Substitutions in an antibody against a VOC domain-containing protein

The target is a VOC domain-containing protein from Vibrionaceae: MKDITTTWQFDHLSVFSREEDETLLKLATVLGLHQGKRPAFPFPGRWFYQGKDALLHVVDVEDEAQVKLNHVAFRSEIPANRLMAKLDAAGFDFTLARVPEEGVVQVFLAVGTLLIELDVPDTDMPEDIPVVRSANQLKH

The starting antibody Fv has a heavy chain (HC) and a light chain (LC), each numbered sequentially: VH: EVQLVESGGGLVQPGGSLRLSCAASGFPLFFFLTTWVRQAPGKGLEWVSYIQLEGRFKYYADSVKGRFTISRDNSKNTLYLQMNSLRAEDTAVYYCARALPYSPSGPLDVWGQGTLVTVSS VL: DIQMTQSPSSLSASVGDRVTITCQASQDISKRLNWYQQKPGKAPKLLIYDASRLQTGVPSRFSGSGSGTDFTFTISSLQPEDIATYYCQQIDEGSITFGQGTKVEIK

Folding the sequences together gives this model.
């Protein structure tokens, strides 16, 4: 009944691209995105912002002839325990990382070869939960 | 339950070859950073190799470059380490471990129990 | 190439003592440092990640602090089950580096 509080918002798109790919850079300019700060991941990349939101995450690769999709991330205010229950009921395998000091749970799942990231508040969660949940252990 | 299980260790002569396997269960391996870490008897932890981002990035410690090859088989959810031109100093327990994807600090949150490789004349 | 220097290499303490282990990076790694416990005959276990964040299921007597090059790991009240070797670890593009380890024993 409270459908408004369960809406999902796009968070970011991640792609693989060569550092010098002119088409990707032209698109970022057309969209008004600006390169900004990026965490020091153990792989090279660049983040492009609209305001304070890093909407496009680029992983810099040397041998990719064309820009290729990596993963898509969404965020919601749905409590993490409700998200996990919905994913379990729908039969998804997923993994999660809790970030308690920031109040966020990140949930990762695959749709074929596409990685999906779902970011939700860390509310109503047990203190000790498995890092990874699997719905498919009941198969067969 | 999330698990990593190593296998394929054993006794091998110097100059020989061996392939280690690490079977993952409870999660899809191919999106994760996965690594081999070894520990010689009575010694500390030594990183060997890691693979991440759908296999696009593979890295090796200097001590094993050109001799070892890391790979994954997504259909079997299994990480491999092909070890060629083995030397006595490669004698160790070999662990596989994983980190969540897209983590800046790469904490290794799941480890296998290890498999022993002995390289002896 | 980033080196991790861990101190001390070993220590003995009594049950209930506060134990402190340090780790120094050869260059600024921000908070990208993790701590592991390895009990004899077992695989390592993640205790602390991102310098100060406690892994799920790890007792609160374990803690970490630091940023940049200097990091500290603390056991606030040593317990018998804490006998282990402790390692710090960092990752950058192209390598993972562990400290040499600190063996903790009970007197």
């Amino acid at each position: 009944m409270k459908d408004i509080t369960t809406t999902w918002q796009f968070d970011h798109l991640s792609v693989f691209s060569r550092e010098e790919d002119e088409t990707l850079l032209k698109l970022a300019t057309v969209l008004g995105l600006h390169q900004g700060k990026r965490p020091a991941f153990p792989f090279p990349g660049r983040w492009f912002y609209q305001g304070k939101d890093a909407l496009l995450h680029v992983v810099d690769v040397e041998d990719e002839a064309q820009v290729k999709l990596n993963h898509v991330a969404f965020r919601s205010e749905i409590p993490a325990n409700r998200l996990m229950a919905k994913l379990d009921a729908a039969g998804f395998d997923f993994t999660l990382a809790r970030v308690p000091e920031e109040g966020v749970v990140q949930v990762f799942l695959a749709v074929g070869t596409l990685l999906i990231e779902l970011d939700v508040p860390d509310t109503d969660m047990p203190e000790d939960i498995p890092v990874v949940r699997s719905a498919n252990q009941l198969k067969h | 339950e999330v698990q990593l299980v190593e296998s394929g260790g054993g006794l091998v002569q110097p100059g020989g070859s061996l392939r280690l396997s690490c079977a993952a269960s409870g999660f899809p391996l191919f999106f994760f950073l996965t690594t081999w870490v070894r520990q010689a008897p009575g010694k500390g932890l030594e990183w060997v190799s890691y693979i991440q981002l759908e296999g696009r990035f593979k890295y090796y410690a200097d001590s094993v470059k050109g001799r070892f090859t890391i790979s994954r088989d997504n259909s079997k959810n299994t990480l491999y380490l092909q070890m060629n031109s083995l030397r006595a100093e490669d004698t160790a327990v070999y662990y596989c471990a994983r980190a969540l994807p897209y983590s800046p600090s790469g904490p290794l949150d799941v480890w296998g129990q290890g498999t022993l490789v002995t390289v002896s004349s | 190439d980033i080196q991790m220097t861990q101190s001390p290499s070993s220590l003995s303490a009594s049950v209930g003592d506060r134990v402190t282990i340090t780790c120094q990076a050869s260059q600024d790694i921000s908070k990208r440092l993790n701590w592991y416990q390895q009990k004899p005959g077992k695989a390592p276990k993640l205790l602390i990640y991102d310098a100060s964040r406690l892994q799920t299921g790890v007792p609160s007597r374990f803690s970490g602090s630091g940023s940049g090059t200097d990091f500290t790991f603390t056991i606030s009240s040593l317990q018998p089950e804490d006998i282990a070797t402790y390692y710090c670890q960092q990752i950058d593009e192209g390598s993972i580096t562990f400290g040499q380890g600190t063996k903790v024993e009970i007197k």

All structures and binding effects here are computed, not measured, and the predictions may be mistaken.

The first candidate combines HC R56→K with LC R32→G, and it ranks worse than the starting design. HC R56 lies against target F16 and forms a salt bridge with E64, while LC R32 only grazes target A40. The model cannot place the altered antibody reliably. Lysine keeps the charge but lacks arginine's broad, flat tip, which may matter, though the glycine could also be responsible.

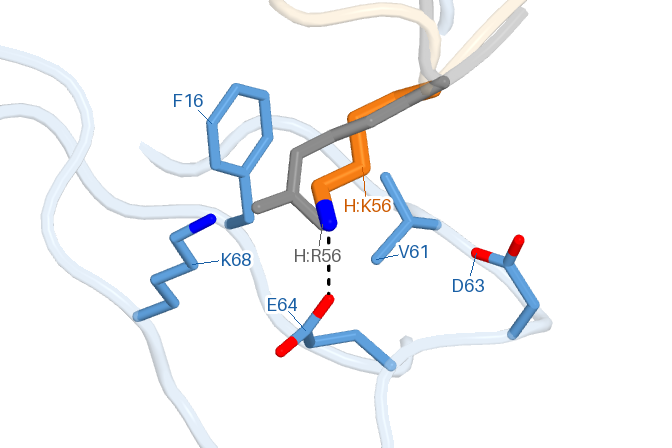
HC R56→K near target F16, E64 and K68, with the old side chain gray, the new one orange and target residues blue. Only one of the repeated predictions is pictured each time, with dashes for its possible hydrogen bonds; the text goes by what most predictions agree on, which may be fewer bonds.

LC Y49→N with LC R53→I is predicted to boost binding. Framework residue Y49 only brushes target R98, and neither its replacement nor the old R53 holds a steady contact. The new I53, in CDR-L2, rests against target P100 and E101, plausibly because a compact hydrophobic group suits the proline ring. Elsewhere, HC E54 gains a salt bridge to target K68. This becomes the working design.

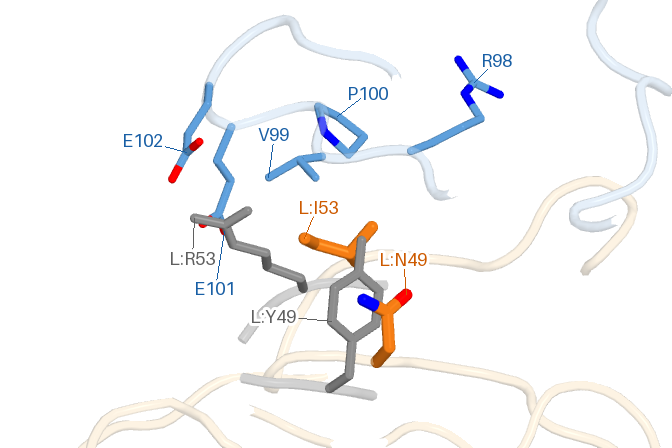
LC R53→I and Y49→N beside target R98, P100 and E101.

A candidate carrying HC Q52→D, R56→N and L100→A plus LC S52→E is far less likely to bind, by the model, and has no dependable pose. In the working design, HC Q52 hydrogen-bonds to the backbone of target P42, HC R56 pairs with E64, HC L100 touches A97, and LC S52 hydrogen-bonds to E101. All of these are put at risk, and the new glutamate may repel target E101, so no single cause stands out.

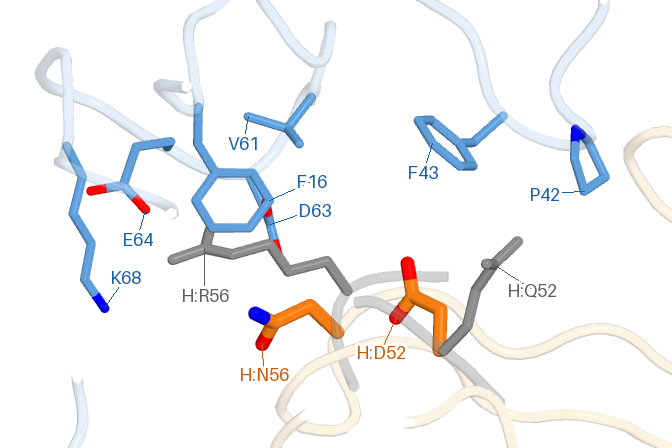
HC R56→N and Q52→D overlaid on the earlier pose, near target F16, P42 and E64.

HC F31→G with HC L53→E is expected to reduce affinity sharply. HC F31 covers target A110, T113, L114 and L115, and HC L53 leans on target F43. The new complex is too uncertain to read, but removing a ring and putting a charge beside a phenylalanine would both be expected to weaken hydrophobic packing.

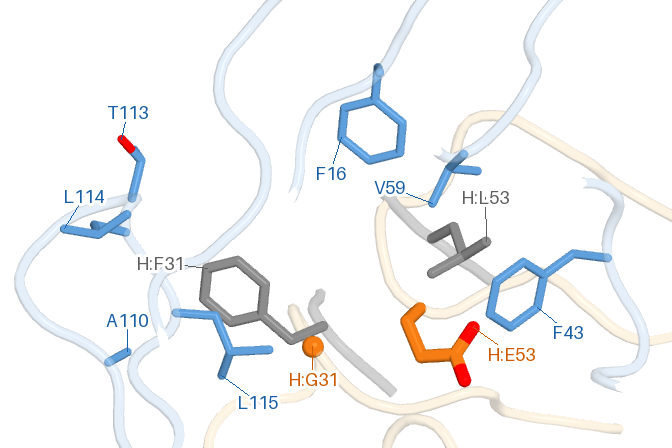
HC F31→G and L53→E overlaid on the earlier pose, near target F43, A110 and L115.

Pairing HC D109→R with LC K31→N ranks much worse, without a credible pose. HC D109, in CDR-H3, only skims target V131 and V132, and LC K31 has no lasting contact. The heavy-chain charge reversal is drastic, but these contacts do not explain the loss.

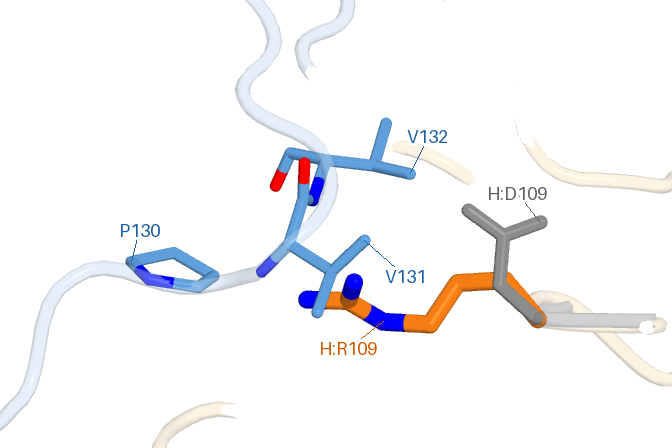
HC D109→R overlaid on the earlier pose, near target P130, V131 and V132.

HC Q52→M with LC E93→W is predicted to diminish binding. The methionine trades a backbone hydrogen bond to target P42 for packing against P42 and F43. LC E93 lies along target P42, F43 and P44, whereas tryptophan reaches only P44, so the larger ring may fit this loop poorly. HC E54 and P101 also lose their packing on target F16 and F108, respectively.

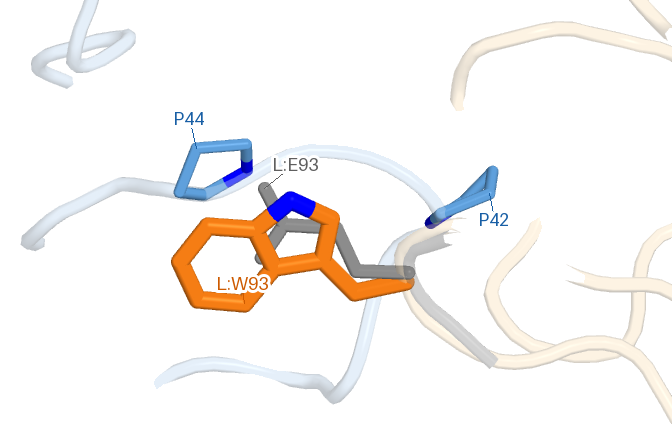
LC E93→W beside target P42 and P44, with the old binder overlaid on the new pose.

The model rates HC D109→S with LC T56→Q as strongly damaging. LC T56 sits against target D128, and the longer glutamine might not fit there, though no trustworthy pose is available to check. This candidate also removes the aspartate at HC 109 again.

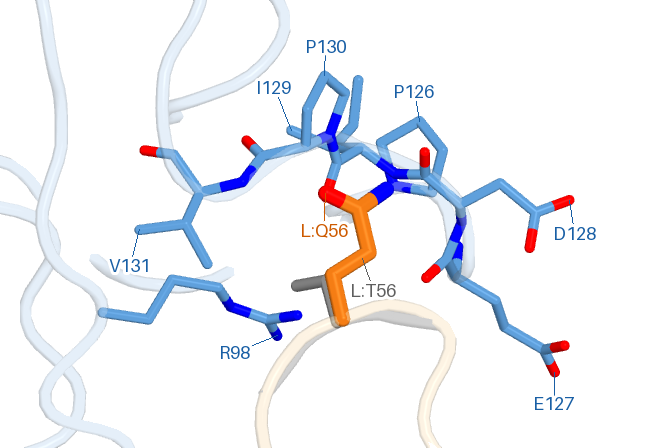
LC T56→Q overlaid on the earlier pose, near target E127, D128 and I129.

On its own, HC D109→I ranks far worse. Isoleucine might seem a good match for target V131 and V132, which the aspartate hardly reaches, yet the model finds no convincing complex. Basic, small polar and hydrophobic replacements have now all fared badly, this one in isolation. One inference is that D109 supports the shape of CDR-H3, as aspartates at that loop's base often do.

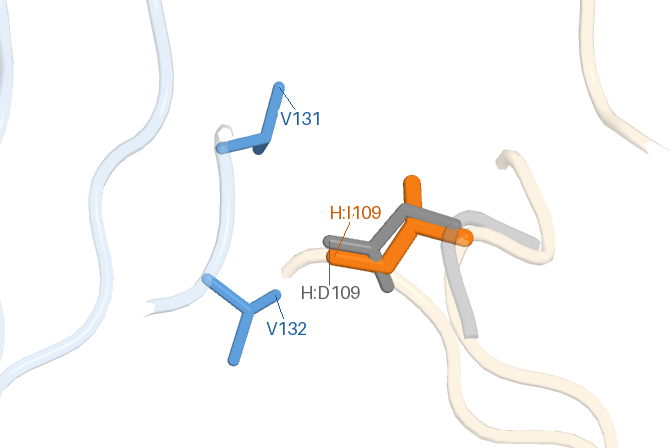
HC D109→I beside target V131 and V132.

LC D92→Y is predicted to be very damaging. This CDR-L3 aspartate makes only glancing contact with target P42, and the tyrosine version yields no reliable pose. A bulky ring might disturb neighboring LC I91 and E93, which both touch P42, but that is conjecture.

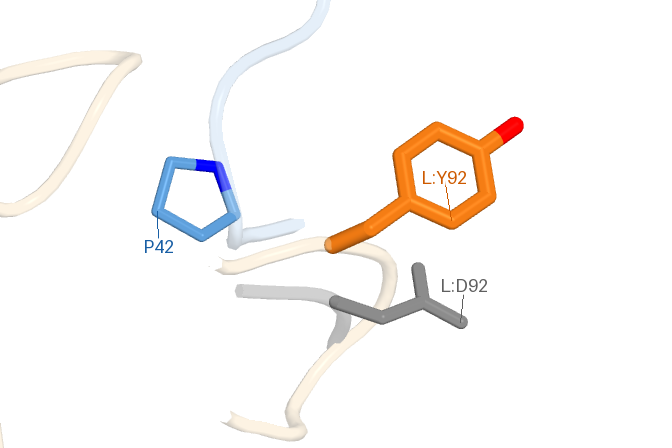
LC D92→Y beside target P42.

With HC P28→K, the antibody is more likely to bind, by the model. Neither residue contacts the target steadily, and HC V2 loses its contact with target V132, so the interface offers no explanation. Replacing proline may let CDR-H1 settle differently. The lysine joins the working design.

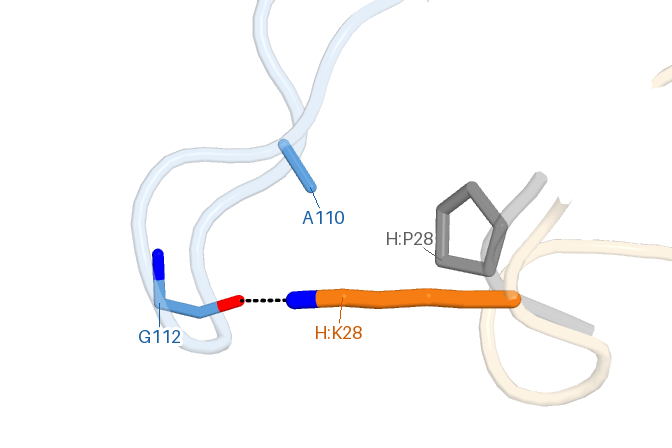
HC P28→K near target A110 and G112.

HC F31→Y with HC Q52→L is expected to enhance affinity. In the current working design's model, HC F31 no longer has a stable contact, whereas tyrosine lies against target T95, F108 and L115. The leucine gives up the hydrogen bond to target P42 and meets F43, while HC L33 and Y50 close onto P42. Broader nonpolar contact may be the benefit, but methionine also reached F43 in a candidate that ranked worse, so that contact alone guarantees nothing. Both substitutions are kept.

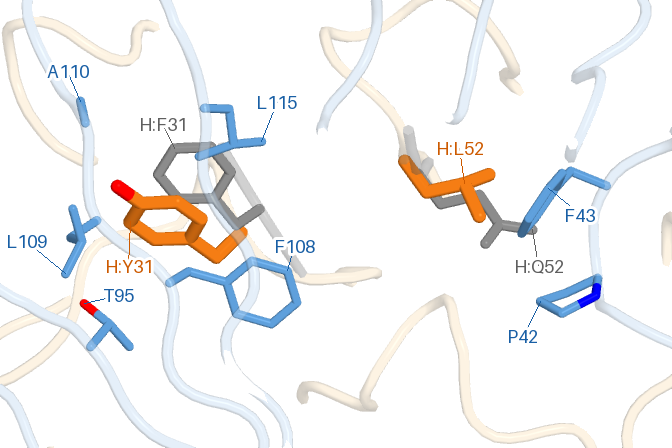
HC F31→Y and Q52→L near target F43, T95, F108 and L115, with the old binder overlaid on the new pose.

In CDR-H3, HC A99→G, P101→V, S103→T and P107→Q together are predicted to boost binding greatly. HC position 99 stays clear of the target. Valine packs against target F43, which the proline only grazed. Threonine keeps serine's hydrogen bond to target E101 and adds contact with V99, and glutamine turns a faint touch on E101 into a hydrogen bond. HC Y102 also gains hydrogen bonds to target H71 and Q106. The loop seems to match both nonpolar and acidic surfaces better, though the credit cannot be divided. The whole set enters the working design.

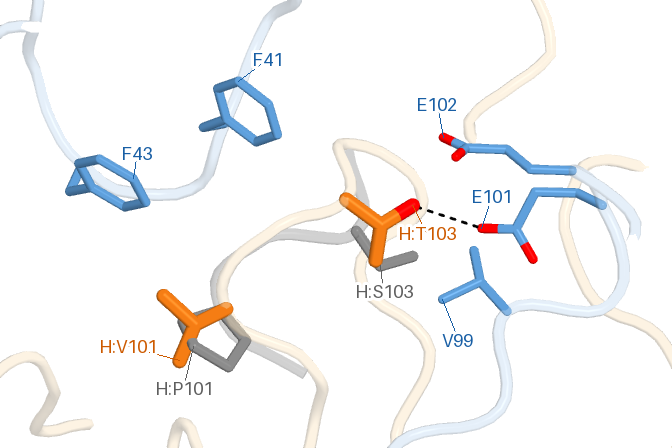
HC S103→T and P101→V among target F43, V99 and E101.

HC F57→N with LC I91→V ranks far worse. HC F57 spreads across target F43, P44, V59, D60 and V61, while asparagine offers only a hydrogen bond to the D60 backbone. LC V91 still touches target P42, as isoleucine does, so the lost aromatic packing is the likelier cause.

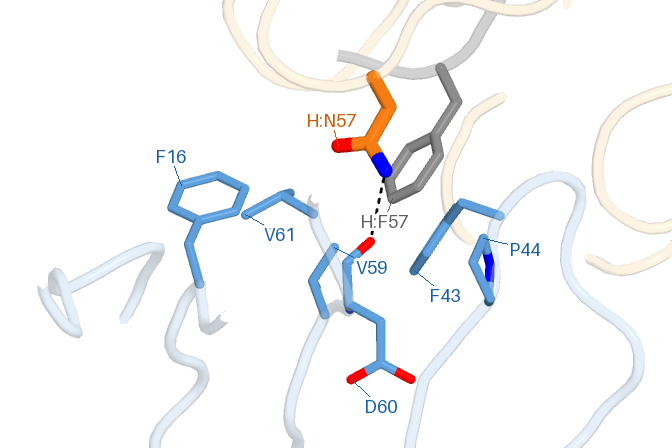
HC F57→N near target F43, P44, V59, D60 and V61.

HC R56→Y with HC F57→Y is expected to lower affinity substantially. HC Y56 keeps the contact with target F16 and adds V61, but replaces the E64 salt bridge with hydrogen bonds to E64 and K68. HC Y57 retains most of phenylalanine's packing and hydrogen-bonds to the target D60 backbone. The contacts look plausible and do not clearly explain the drop. Losing the charge pair or burying a hydroxyl may be costly.

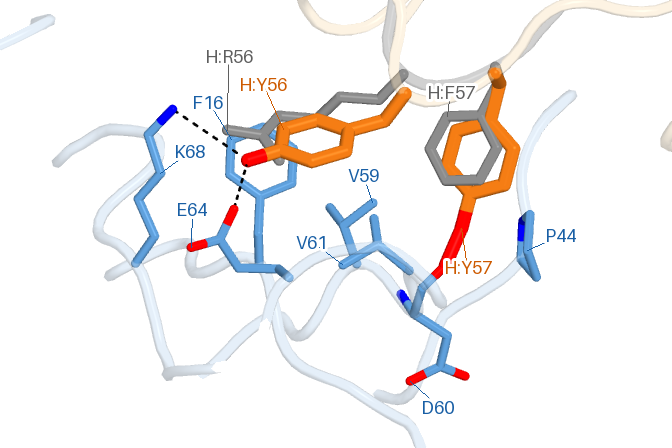
HC F57→Y and R56→Y near target F16, D60, E64 and K68.

The best design carries HC P28→K, F31→Y, Q52→L, A99→G, P101→V, S103→T and P107→Q, with LC Y49→N and R53→I. It ranks far better than the start, with a confidently predicted interface: VH: EVQLVESGGGLVQPGGSLRLSCAASGFKLFYFLTTWVRQAPGKGLEWVSYILLEGRFKYYADSVKGRFTISRDNSKNTLYLQMNSLRAEDTAVYYCARGLVYTPSGQLDVWGQGTLVTVSS VL: DIQMTQSPSSLSASVGDRVTITCQASQDISKRLNWYQQKPGKAPKLLINDASILQTGVPSRFSGSGSGTDFTFTISSLQPEDIATYYCQQIDEGSITFGQGTKVEIK

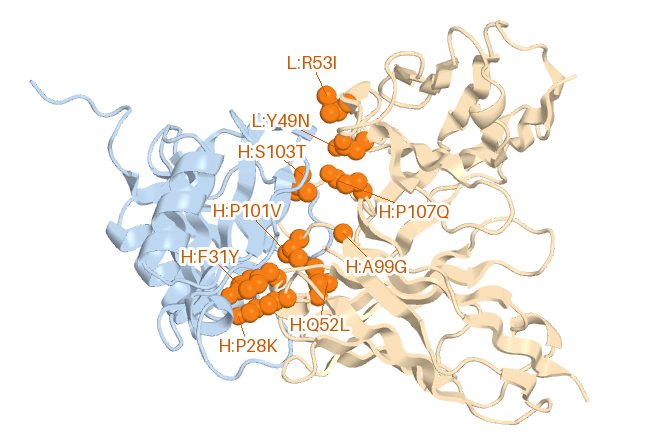
The final complex, with the target pale blue, the binder pale orange and substituted side chains as orange spheres.

The predictions favor hydrophobic coverage of the target's P42–P44 loop, supplied by HC L33, L52, L53, F57 and V101 and LC I91. They favor aromatic rings at HC 31 and 32, against target T95, A97 and F108, and retain HC Y102, which combines packing with hydrogen bonds to target N70 and H71. Target E101 suits neutral hydrogen-bond donors, here HC T103, S105 and Q107 and LC N49, with nonpolar LC I53 beside target P100.

The predictions also favor keeping HC R56 opposite target E64 and leaving HC F57 a phenylalanine, although both were only changed alongside other residues. Candidates that strip the ring from HC 31 or add acidic residues near target F43 or E101 rank poorly, with the same caveat. The clearest changes to avoid are replacing HC D109 and putting tyrosine at LC 92, even though both aspartates scarcely contact the target.